# Reshaping an antibody against a Rhizobium ArsR regulator

The target was a DNA-binding transcriptional regulator of the ArsR family, from Rhizobium.

Target sequence: MSTFSFDLEAASQLLDILGSPVRLEILRILEQGEISVTALAARVGMSQSAISQHLKKMRDRSVVMTRRSAQTIYYSLPAGSSASVVLAVLEGPPVPDPVIL

Starting antibody Fv, with heavy (HC) and light (LC) chains each numbered sequentially: VH: EVQLVESGGGLVQPGKSLKLSCEASGFTFSEYIMHWVRQAPGRGLESVAYIDGDGDDIKYADAVKGRFTVSRDNAKNLLFLQMNILKSEDTAMYYCARNTYRGIYWGQGTMVTVSS VL: DIQMTQSPSSLPASLGDRVTINCQASQDTEGALNWYQQKPGKAPKLLIYYADLLGDGVPSRFSGSGSGRDSSFTISSLESEDIGSYYCQQQLRNPITFGPGTKLEIK

All structures and binding changes here came from a model's assessment of each variant, not from measurement.

## Round 1: HC I33P

Versus the starting design, our first parent, HC I33P was predicted to bind far worse. In CDR-H1, HC Ile33 had rested against target Gly45, Met46 and Ser47, making a backbone-to-backbone hydrogen bond with Gly45. The variant could not be placed reliably. Proline lacks an amide hydrogen and constrains the backbone, either of which could spoil that pairing.

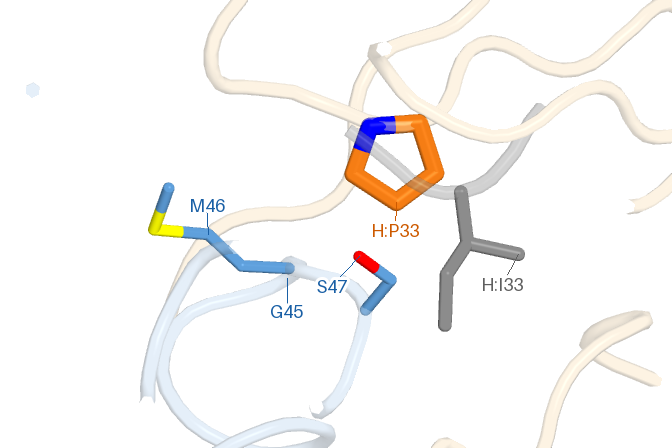
HC I33P, with the old side chain gray, the new one orange, and target Gly45, Met46 and Ser47 blue. Each close-up shows one of several predicted models, with close polar atoms joined by dashes; the description keeps to bonds found in a majority of the models.

## Round 2: LC L92F

With LC L92F, predicted binding went down. LC Leu92 in CDR-L3 had only grazed target Ala42 and Arg43, and phenylalanine left the binding arrangement uncertain. Those faint contacts did not explain the loss.

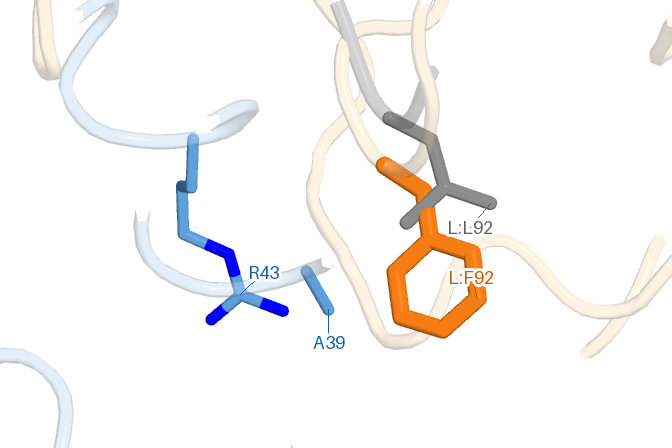
LC L92F beside target Ala39 and Arg43.

## Round 3: LC Q91E

The swap LC Q91E came out far worse than the parent in the prediction. LC Gln91 in CDR-L3 had hydrogen-bonded to the backbone of target Arg43, and no dependable complex emerged without it. Glutamate has a similar shape but adds a charge and loses the donor group, probably a poor match for a backbone carbonyl.

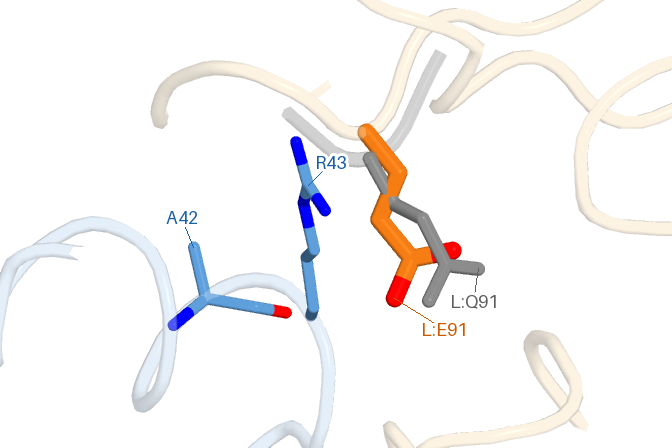
LC Q91E laid onto the parent's pose, with target Ala42 and Arg43.

## Round 4: HC D54Y

Next came HC D54Y, and predicted affinity worsened. HC Asp54 in CDR-H2 had formed a hydrogen bond with target Ser49. A bulky ring may have suited that small polar contact poorly, though the variant's placement was too uncertain to tell.

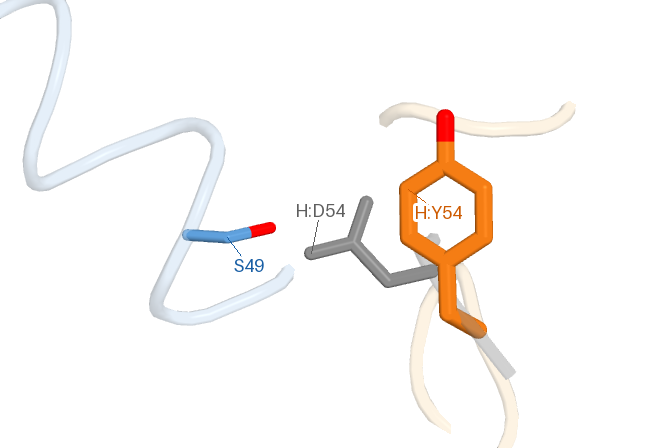
HC D54Y beside target Ser49.

## Round 5: HC Y32R

Compared with the parent, HC Y32R was predicted to bind better, and it was carried forward. HC Tyr32 in CDR-H1 had leaned on target Met46. Arginine instead formed a salt bridge with target Glu25 and a hydrogen bond to the backbone of Val44, both natural jobs for its long, positive side chain.

The antibody also shifted. HC Asn99 gained contacts with target Ala42 and Gly45, and LC Glu30 traded its salt bridge with target Arg43 for a hydrogen bond to Ser36. Hydrogen bonds from HC Glu31 and Asp54 to target Ser47 and Ser49 disappeared, apparently an affordable price.

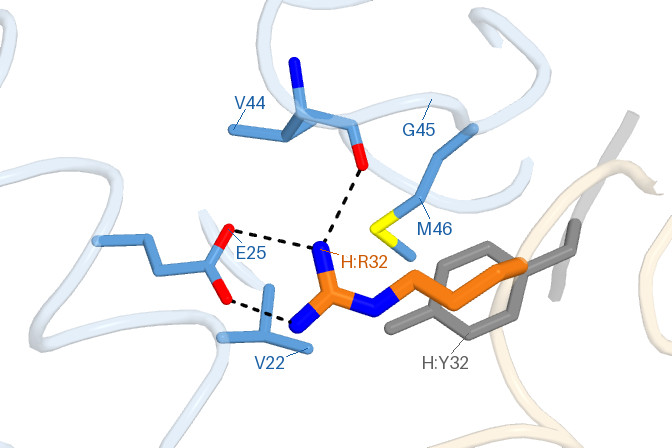
HC Y32R among target Glu25, Val44 and Met46.

## Round 6: HC R32N

Predicted binding fell sharply with HC R32N. The model could not settle on a convincing complex. Short, neutral asparagine presumably could not replace arginine's links to target Glu25 and Val44.

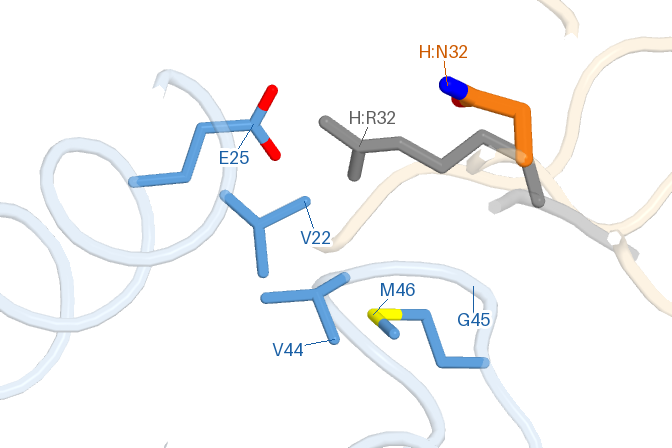
HC R32N laid onto the parent's pose, near target Glu25 and Val44.

## Round 7: HC M34I/Y101E

The double swap HC M34I/Y101E beat the parent in predicted binding and replaced it. HC position 34, in CDR-H1, made no steady target contact before or after. In CDR-H3, HC Tyr101 had lain against target Ile29 and Arg43. Glutamate kept the backbone pairing with Arg43 and added a salt bridge to target Arg28. That charge pair was a plausible source of the gain, but neither swap was tested alone.

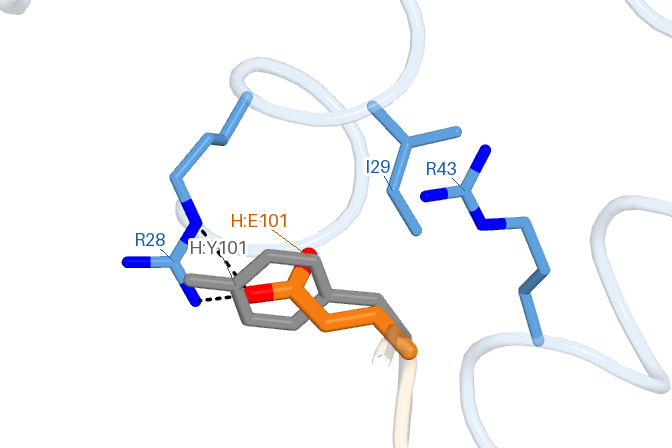
HC Y101E with target Arg28, Ile29 and Arg43.

## Round 8: HC I33V

HC I33V followed, and computed affinity worsened. Valine kept the backbone bond to target Gly45 and still touched Gly45 and Met46, while HC Glu101 gained a hydrogen bond to target Arg43. The contacts offered no clear explanation, though the smaller side chain may have fitted less snugly.

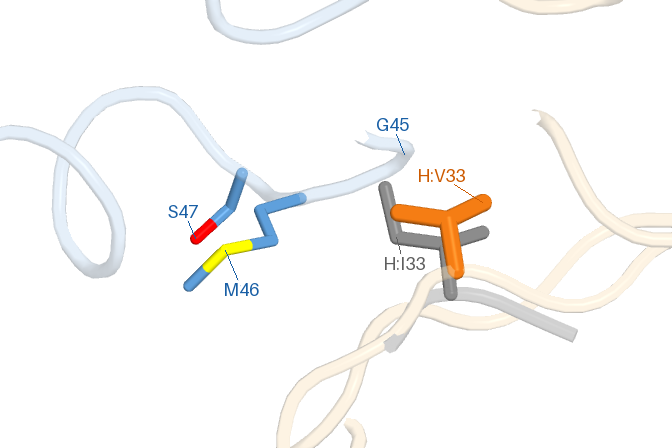
HC I33V beside target Gly45, Met46 and Ser47.

## Round 9: HC R32Q

Against the parent, HC R32Q was predicted to bind far worse, and its placement was unreliable. Glutamine reaches farther than asparagine and can donate hydrogen bonds, but it cannot form a salt bridge with target Glu25. This again suggested that arginine's charge mattered.

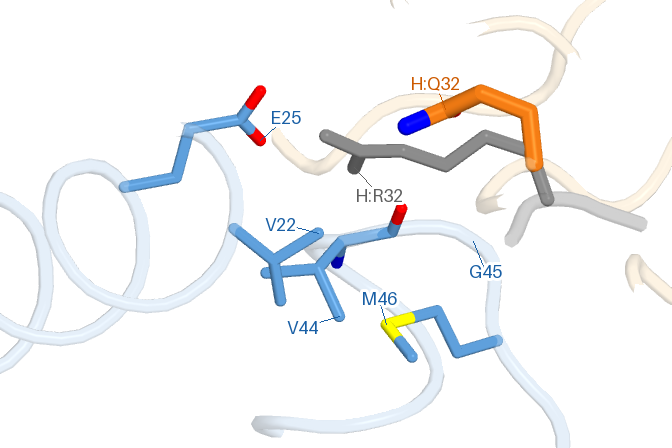
HC R32Q laid onto the parent's pose, near target Glu25 and Val44.

## Round 10: LC A32V

With LC A32V, predicted binding went up, giving a new parent. LC Ala32 in CDR-L1 had made no lasting contact, whereas valine reached target Ala39. Its extra nonpolar bulk probably filled a small gap against that helix. HC Glu101 also gained a backbone hydrogen bond to target Arg43.

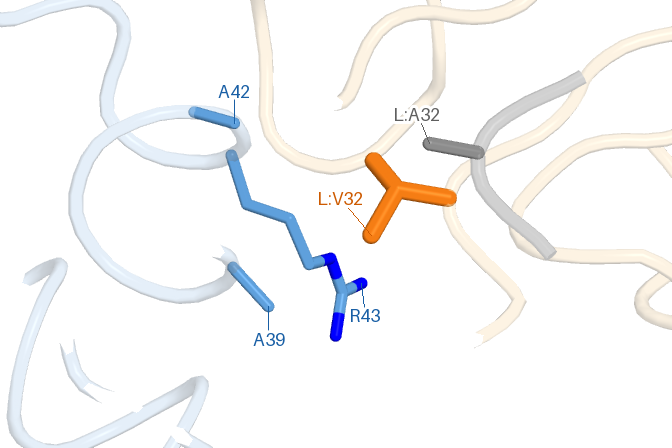
LC A32V with target Ala39, Ala42 and Arg43.

## Round 11: LC Y49D/L92V

The pair LC Y49D/L92V came out far worse than the parent in the model. Framework residue LC Tyr49 had only brushed target Arg43, and aspartate made a salt bridge with it. LC Leu92 had covered target Thr38 and Ala39, but valine kept only Ala39.

The antibody shifted, gaining some light-chain contacts while losing three existing ones: HC Glu31 with target His54, the HC Glu101 backbone pairing with target Arg43, and LC Val32 with target Ala39. The new salt bridge apparently could not compensate, though neither swap could be blamed alone.

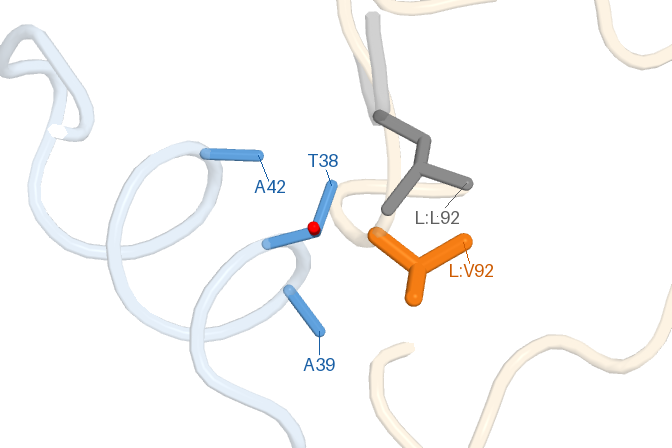
LC L92V beside target Thr38, Ala39 and Ala42.

## Round 12: HC E31Y/E101Q

Next was HC E31Y/E101Q, and predicted affinity declined. In CDR-H1, HC position 31 exchanged a hydrogen bond to target His54 for packing against Val22 and Met46. HC Gln101 kept the backbone bonds with target Arg43 but lost the salt bridge to Arg28. Either missing polar link could have contributed.

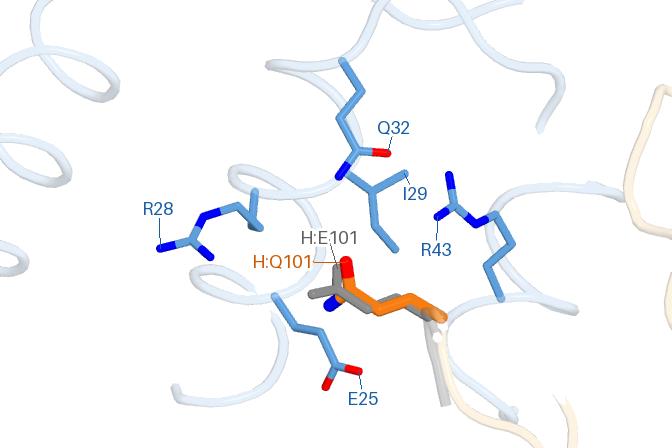
HC E101Q with target Arg28, Ile29 and Arg43.

## Round 13: HC R32H

Relative to the parent, HC R32H was expected to bind far worse. The antibody sat differently, with histidine merely skimming target Ser49 and Gln53. Shorter and mostly uncharged, it probably could not hold the loop at target Glu25 and Val44.

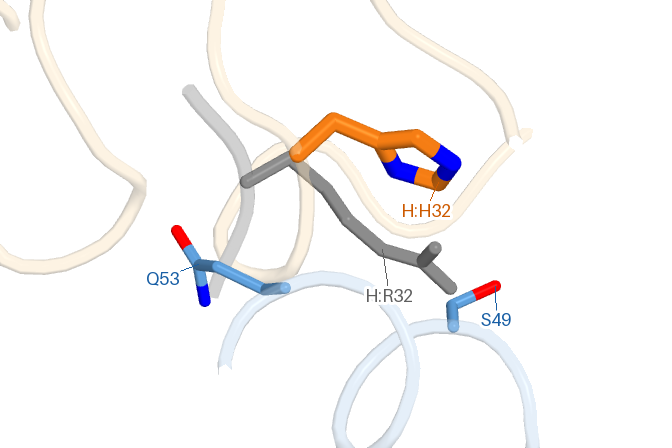
HC R32H with the old binder laid onto the new pose, near target Ser49 and Gln53.

## Round 14: HC R32G

Modelled binding dropped steeply with HC R32G. Glycine gave up the links to target Glu25 and Val44 and hardly reached Gly45. HC Glu31 and Asn99 lost their contacts too, suggesting that arginine helped position other parts of the interface.

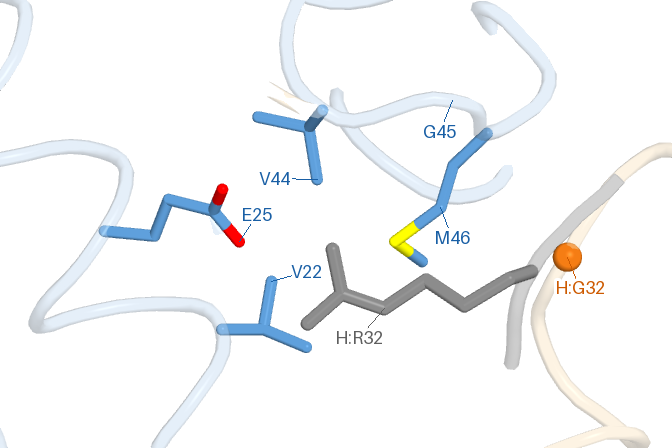
HC R32G among target Glu25, Val44 and Gly45.

## Round 15: LC R93F

LC R93F came out about level with the parent in predicted binding and was not kept. Both side chains at this CDR-L3 position only grazed target Thr38, which probably explained why such different chemistry mattered so little.

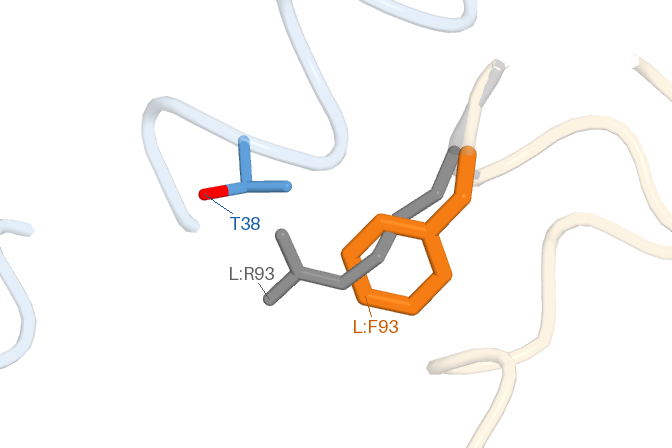
LC R93F beside target Thr38.

## Round 16: HC N99Y/LC L92F

Then came HC N99Y/LC L92F, and computed affinity worsened greatly. In CDR-H3, HC Tyr99 stayed against target Gly45 but lost asparagine's hydrogen bond to the Ala42 backbone. LC Phe92 still covered target Thr38 and Ala39, and LC Val32 gained contact with target Arg43. HC Arg102, however, came close to the likewise positive target Arg28. The lost bond or that repulsion may have hurt, and LC L92F had already fared worse alone on an earlier parent.

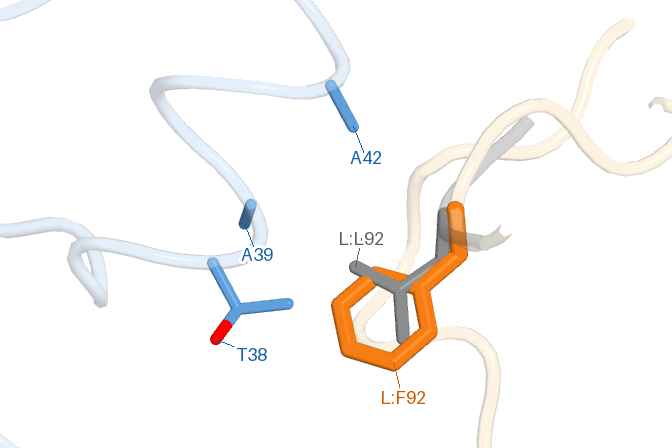
LC L92F with target Thr38, Ala39 and Ala42.

## Round 17: HC E101D

Versus the parent, HC E101D was predicted to bind about equally well, so glutamate stayed. Aspartate preserved the salt bridge to target Arg28, the contact with Ile29 and the backbone bonds with Arg43, suggesting that either acid could serve. HC Arg102 again approached target Arg28, so that proximity alone was unlikely to explain the previous round's loss.

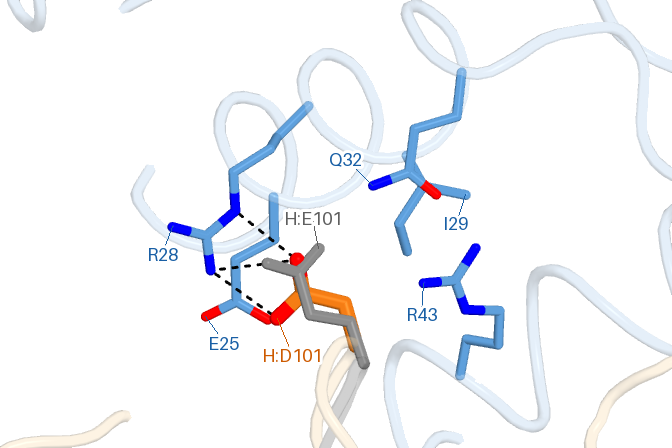
HC E101D with target Arg28, Ile29 and Arg43.

## What this target wants

The best design carried HC Y32R/M34I/Y101E and LC A32V. It was predicted to bind far better than the start, with a confidently modelled interface.

Final sequence: VH: EVQLVESGGGLVQPGKSLKLSCEASGFTFSERIIHWVRQAPGRGLESVAYIDGDGDDIKYADAVKGRFTVSRDNAKNLLFLQMNILKSEDTAMYYCARNTERGIYWGQGTMVTVSS VL: DIQMTQSPSSLPASLGDRVTINCQASQDTEGVLNWYQQKPGKAPKLLIYYADLLGDGVPSRFSGSGSGRDSSFTISSLESEDIGSYYCQQQLRNPITFGPGTKLEIK

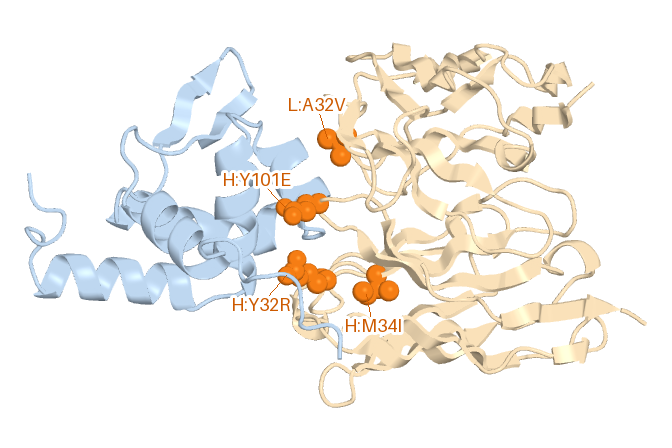
The final complex, with the target pale blue, the binder pale orange and the side chains changed from the start as orange spheres.

Most clearly, the predictions favored arginine at HC 32, joining target Glu25 to the Val44 backbone. They also favored an acid at HC 101 facing target Arg28, although that evidence came partly from paired swaps.

Modest aliphatic side chains suited the nonpolar contacts: HC Ile33 against target Gly45 and Met46, LC Val32 against target Ala39, and LC Leu92 across target Thr38 and Ala39. The amides HC Asn99 and LC Gln91 bonded to the target's Ala42 backbone, while HC Glu31 and LC Glu30 added hydrogen bonds to target His54 and Ser36.

The predictions argued against shorter or neutral residues at HC 32, proline or valine at HC 33, glutamate at LC 91, and the aromatic swaps tried at HC 54 and LC 92. Overall, they favored matching the target's charges while preserving hydrogen bonds to its backbone from Ala42 to Gly45.